# Nanobody mutants against a Shinella phage tail assembly protein

Target, possibly a single domain of the full protein: MTTISLSKPISNGAKTVSSLTWRTIKLGDYPVILTACSSLAQGQLGAFSEDLLNLLAHFSGLPRSAVDEIDEVDGQPVLDSLADHLAAHMAKLKN

Starting nanobody (VHH), numbered sequentially rather than by an antibody scheme: DVQLVESGGGLVQPGGSLRLSCAASESTKRPHSMAWYRQGPGEQRELVAVITSDGETSYADSVKGRFTISRDNAKNMVYLLMSNLRPEDTAVYYCNRFIFGPWGQGTQVTVSS

The site lay along a mostly helical face of the target. Target C37, L86, A87 and M90 formed a hydrophobic patch under binder F98, and the nanobody framework rested against target L40, A41 and Q42. At the acidic part of the site, target D80 formed salt bridges with binder R30 and R97, while target D84 hydrogen-bonded to binder S33 and S53.

All structures and binding changes here were computed, not measured in the lab. Each mutant was built on the running best and compared with it. Mutations always refer to the binder.

## 1. R97L

Engineered into the starting design, R97L was predicted to loosen binding. In CDR3, R97 had packed against target D80 and paired with its negative charge, which leucine cannot do. The mutant could not be placed reliably on the target, so the missing salt bridge was a plausible cause, though only an inferred one.

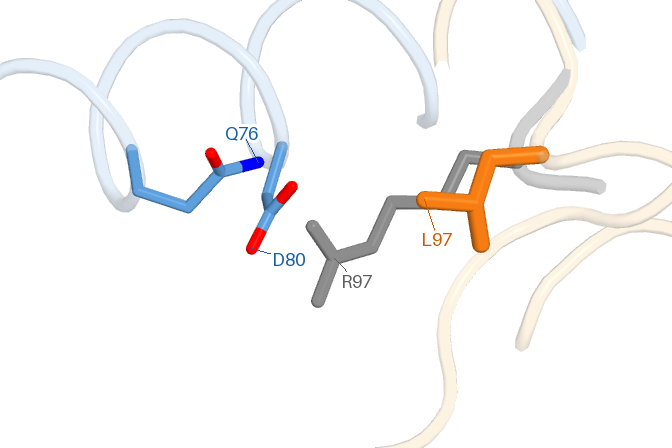
R97L beside target Q76 and D80, with the old side chain in gray, the new one in orange and target residues in blue. These views use one predicted model apiece and draw its polar contacts as dashes; only those that persist from model to model count as bonds in the text.

## 2. R97S+F98Y

Against the running best, R97S+F98Y lost on predicted binding by a wide margin. Serine removed the charge facing target D80, and tyrosine added a hydroxyl to the ring that had occupied the hydrophobic patch. No dependable binding mode emerged, and the two effects could not be separated.

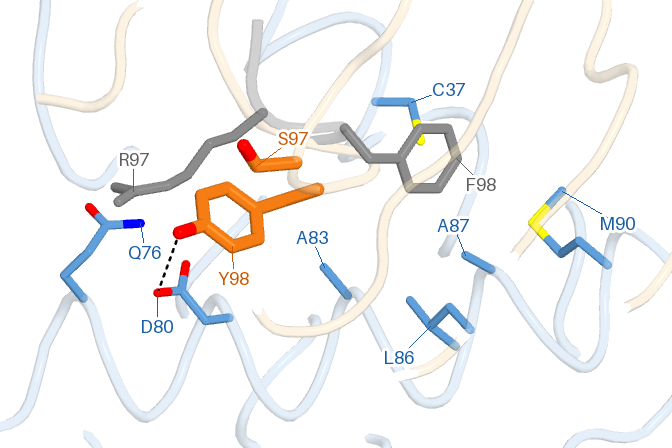
R97S+F98Y with target C37, D80, L86, A87 and M90.

## 3. P31A+F98M

The predicted effect of P31A+F98M on binding was strongly negative. P31, in CDR1, had rested on target M1, and F98 on target C37, L86, A87 and M90. The mutant's placement was uncertain. Flexible methionine may have filled the patch less well than a flat ring, but removing proline could also have loosened CDR1.

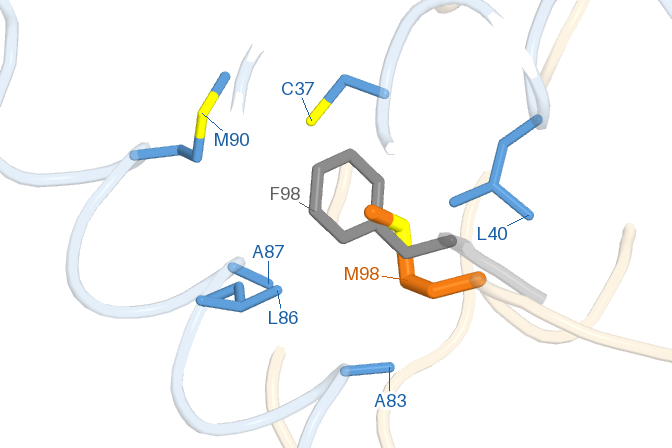
F98M with target C37, L40, A83, L86, A87 and M90.

## 4. S58W

Once S58W was made, the binder was expected to grip the target more tightly. In CDR2, the small serine had touched target A91, whereas tryptophan packed on target M90, probably burying more nonpolar surface. Elsewhere, binder R45 gained a backbone hydrogen bond to target Q42, R97 reached target Q76 and W103 reached target A41. Binder R30 lost its hold on target P77 and D80. This mutant became the running best.

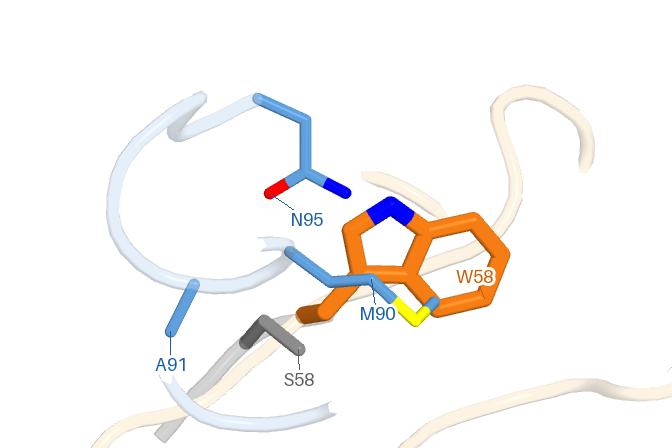
S58W with target M90, A91 and N95.

## 5. W58H+R97V

For W58H+R97V, computed binding was much weaker than that of the running best. Histidine offered a smaller, more polar ring where tryptophan had met target M90, and valine could not pair with target D80. Either change might have contributed, and the complex was too uncertain for new contacts to be read.

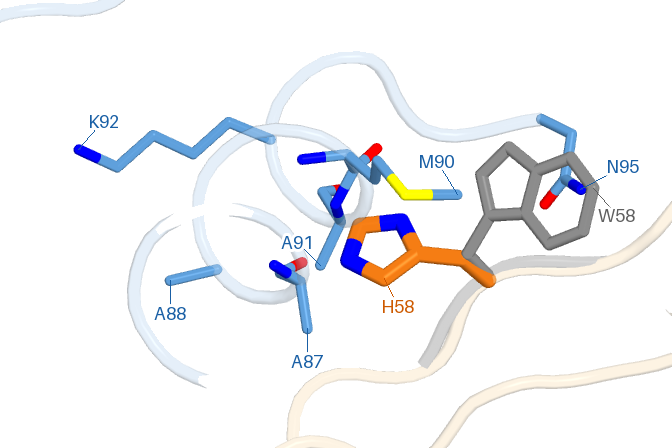
W58H, laid onto the earlier design's pose, with target A87, M90, A91 and N95.

## 6. W58Y+Y59G+R97F

With W58Y+Y59G+R97F, predicted affinity went down. Tyrosine kept the packing on target M90, and CDR2 position 59 had no lasting contact before or after. F97 only grazed target A83, giving up arginine's contacts with target Q76 and D80, and binder R45 lost its bond to target Q42. The lost salt bridge was the likeliest cause, although it was not isolated.

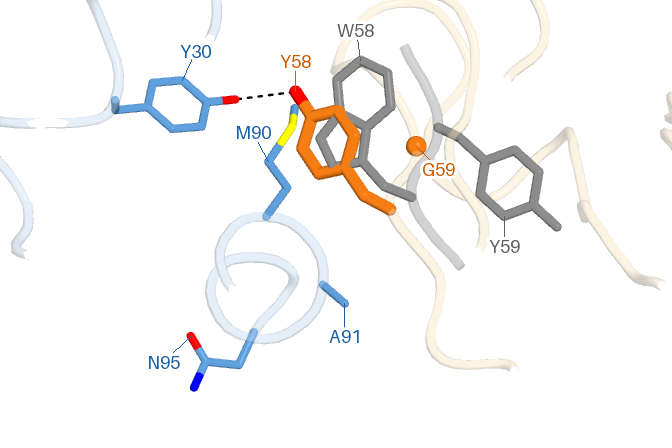
W58Y+Y59G with target Y30, M90, A91 and N95.

## 7. T57D+R97E

Introduced into the running best, T57D+R97E loosened binding in the prediction. CDR2 position 57 made only marginal contact, brushing target A91 as either residue. E97 put a negative charge close to target D80, so repulsion probably replaced the earlier attraction.

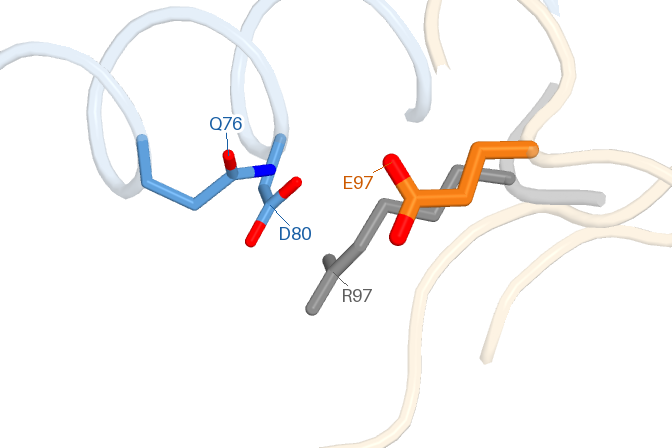
R97E with target Q76 and D80.

## 8. R30L+R97T

Set against the running best, R30L+R97T was predicted to bind less well. In CDR1, R30 had only skimmed target I4, and leucine found no regular partner. T97 brushed target L40 and left the salt bridge to target D80 unreplaced. Binder S53 also lost its hydrogen bonds to target D84, suggesting a wider disturbance along the acidic face.

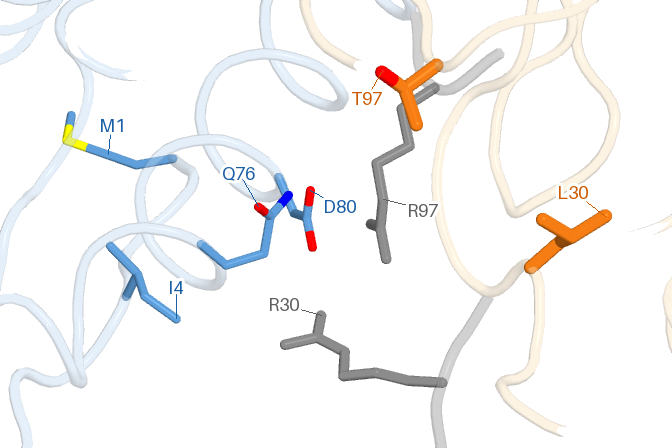
R30L+R97T with target M1, I4, Q76 and D80.

## 9. I99L+F100S

The computed effect of I99L+F100S on binding was positive. In CDR3, I99 had packed on target A83, and leucine, which branches farther from the backbone, reached target C37 and L40 as well. F100 had lain against target L52, while serine hydrogen-bonded to target Q76 and packed on target L79. Binder R30 also regained target P77 and its salt bridge to target D80.

A better hydrophobic fit beside a small polar residue could explain the gain, but neither mutation was tested alone. Both were carried forward with W58.

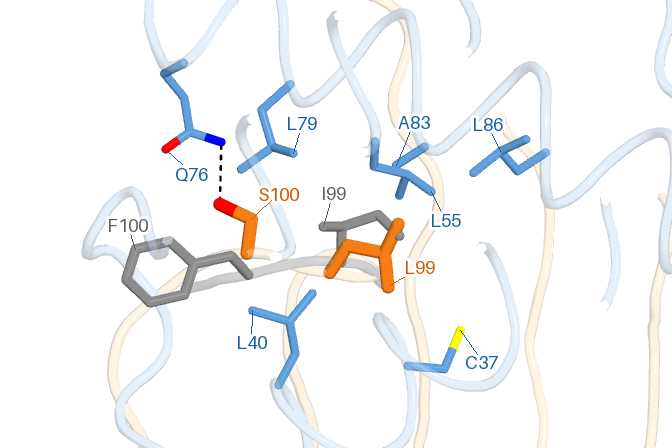
I99L+F100S with target C37, L40, Q76, L79 and A83.

## 10. G101M

With G101M in place, the binder was predicted to hold the target more loosely. This CDR3 glycine had lightly touched L45 and G46 in a target loop. Methionine packed on target G43, but binder W103 lost its hydrogen bond to that residue's backbone. The added bulk may have crowded the loop.

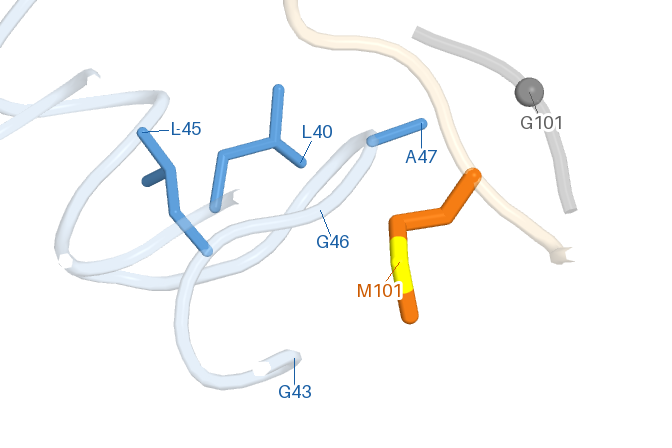
G101M with target G43, L45 and G46.

## 11. L99S+G101L+P102K

The L99S+G101L+P102K mutant had far weaker predicted binding than the running best. Serine traded leucine's packing on target C37, L40 and A83 for contact with target L79 and a hydrogen bond to target D80. L101 packed on target A47, and K102 lost proline's faint touch on target L45. Binder R30 let go of target P77 and D80, and S100 lost its bond to target Q76. The new contacts apparently did not make up for these losses in the remodelled CDR3.

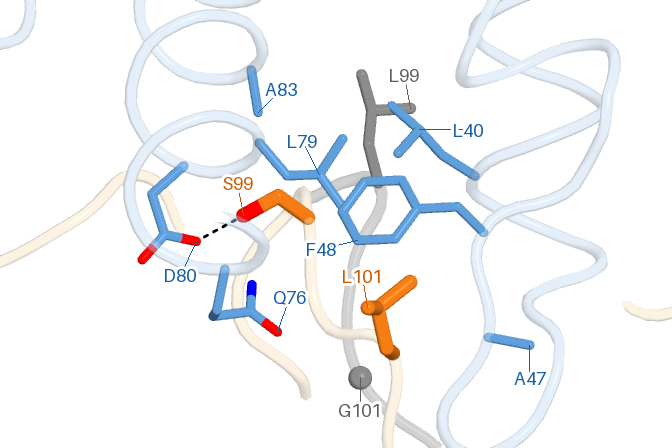
L99S+G101L with target L40, A47, L79, D80 and A83.

## 12. R30T+G101R

Modelled affinity fell with R30T+G101R. Threonine gave up R30's packing on target P77 and salt bridge to target D80, and R101 found no stable partner. Binder W58 lost contact with target K94. As with G101M, the bond from binder W103 to target G43 disappeared, again suggesting that a long side chain at 101 unsettled this edge.

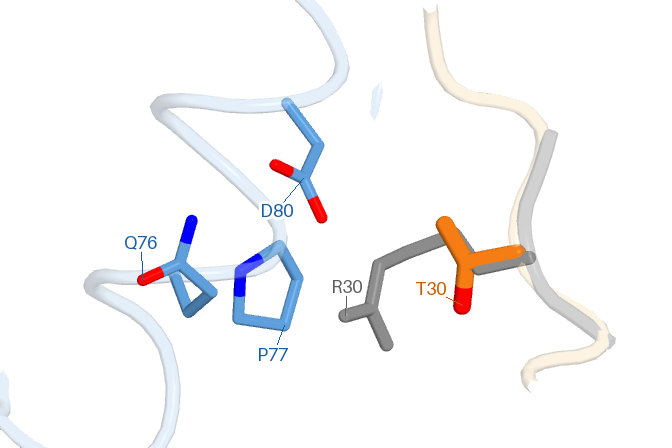
R30T with target Q76, P77 and D80.

## 13. T57A

Engineered into the running best, T57A was predicted to preserve binding. T57 had made a backbone hydrogen bond to target N95, the last residue of the chain, whereas alanine merely brushed target A91. Binder R45 gained packing on target A41. The threonine seemed dispensable, and the running best stayed unchanged.

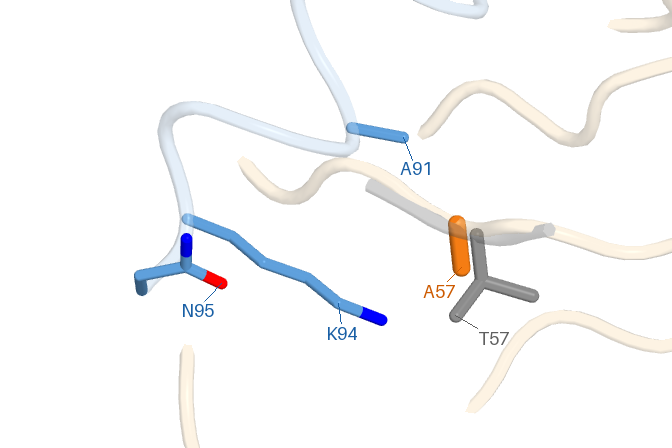
T57A with target A91, K94 and N95.

## 14. L99A

Compared with the running best, L99A lost on computed binding. Alanine gave up the packing on target C37, L40 and A83. It lay against target L45 instead, making backbone-to-backbone hydrogen bonds with target L45 and G46. Framework contacts around target Q42 rearranged, and binder R30 lost its salt bridge. This single mutation suggested that leucine's hydrophobic bulk was worth more than the new bonds.

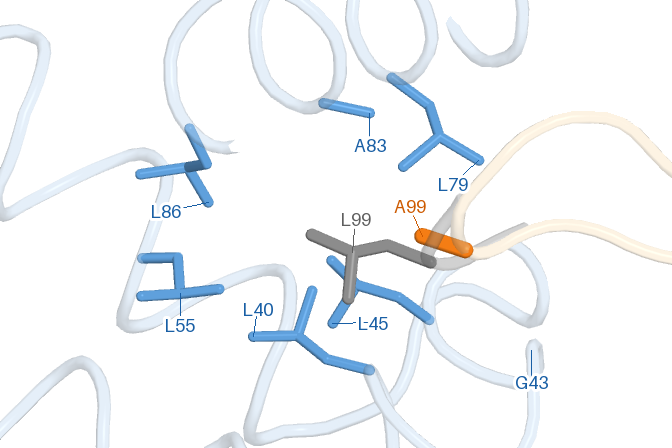
L99A with target L40, L45, L79 and A83.

## 15. E56G+W58A+S100F

The expected effect of E56G+W58A+S100F on binding was negative. CDR2 position 56 stayed at the fringe, near target A91. A58 still touched target M90 but no longer reached target K94. F100 packed on target Q76, L79 and D80 without serine's hydrogen bond, and binder R45 lost its bond to target Q42. Shrinking residue 58 and restoring F100 were both plausible causes.

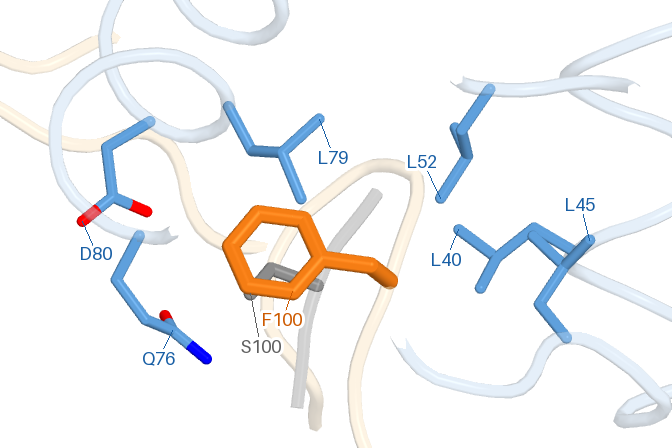
S100F with target Q76, L79 and D80.

## 16. R97M

After R97M, the modelled grip on the target was looser than that of the running best. Methionine is long and flexible like arginine but uncharged, and it made only glancing contact with target D80. Packing on target Q76 went too, as did the bond from binder R45 to target Q42. New contacts from binder Q44 to target Q42 and from K64 to target N95 did not compensate. This was the clearest sign that position 97 needed its charge as well as its length.

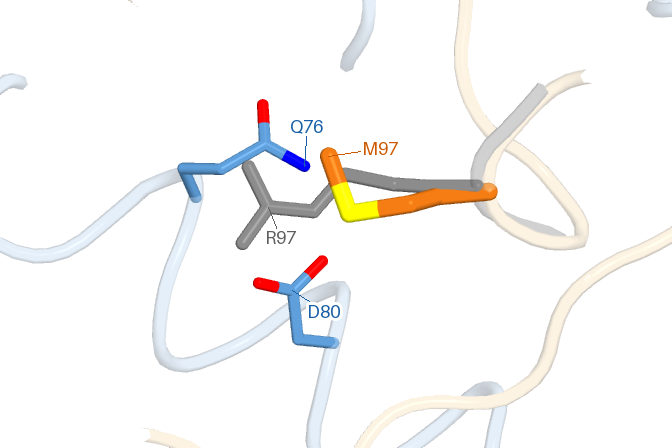
R97M with target Q76 and D80.

## 17. S53G+E56G+T57A

For S53G+E56G+T57A, predicted binding was stronger than that of the running best. All three mutations trimmed CDR2. G53 gave up serine's hydrogen bonds to target D84, G56 only brushed target A91, and A57 lost the backbone bond to target N95. The gains lay elsewhere: binder S33 formed a backbone hydrogen bond to target D84, R45 packed on target A41, and L47 on target C37. Binder R30 released target P77 and D80, and T52 left target A88.

The mutated residues' own contacts did not explain the improvement, though a smaller, more flexible loop may have let the binder settle differently. T57A alone had been neutral, and neither glycine was isolated. All three mutations were carried forward.

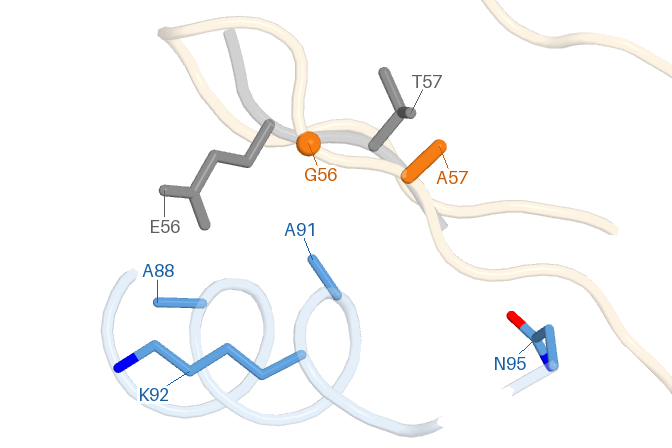
E56G+T57A with target A88, A91, K92 and N95.

## 18. T28S

With T28S, predicted affinity stayed about level. Neither threonine nor serine at this CDR1 position made a lasting contact with the target, so removing a methyl group probably changed little. The mutation was not kept.

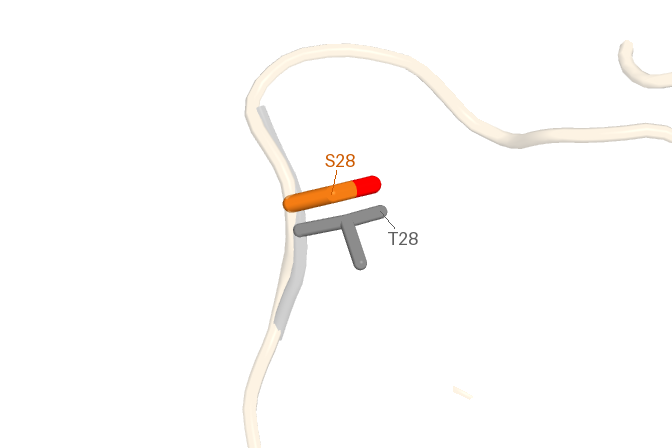
T28S, with no target residue close enough to be drawn.

## The overall best design

The best design was mutant 17, which carried S53G+E56G+T57A+S58W+I99L+F100S. It had a confidently modelled interface and was predicted to bind far better than the starting nanobody.

Final sequence: DVQLVESGGGLVQPGGSLRLSCAASESTKRPHSMAWYRQGPGEQRELVAVITGDGGAWYADSVKGRFTISRDNAKNMVYLLMSNLRPEDTAVYYCNRFLSGPWGQGTQVTVSS

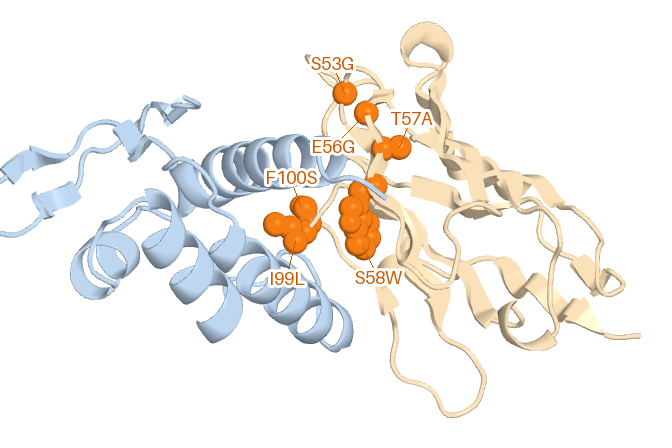
The whole final complex, with the target in pale blue, the binder in pale orange and side chains that differ from the start as orange spheres.

## What this target wants from a binder

The predictions favored arginine at binder position 97, paired with target D80. Every mutant that replaced it fared worse, including the single leucine and methionine substitutions. The salt bridge from binder R30 mattered less clearly, since it disappeared in two improved designs.

They also favored large hydrophobic side chains over the target's nonpolar helical surface. In the final model, binder W58 packed on target L34 and M90 and hydrogen-bonded to target Y30. F98 covered target C37, A83, A87 and M90, while L99 packed on target L79 and A83 and made a backbone bond to target G46. Single mutations supported W58 and L99, whereas F98 was only changed alongside other residues.

Around this core, the preferred designs had small residues: S100 bonded to target Q76, S33 bonded to target D84, G101 beside the target loop, and a CDR2 trimmed at 53, 56 and 57 as a group. Framework residues Y37, R45 and W103, never mutated, held the target around A41 to L45. The predictions argued against neutral or acidic residues at 97, small ones at 58 or 99, bulky ones at 101 and, less certainly, replacing the phenylalanine at 98.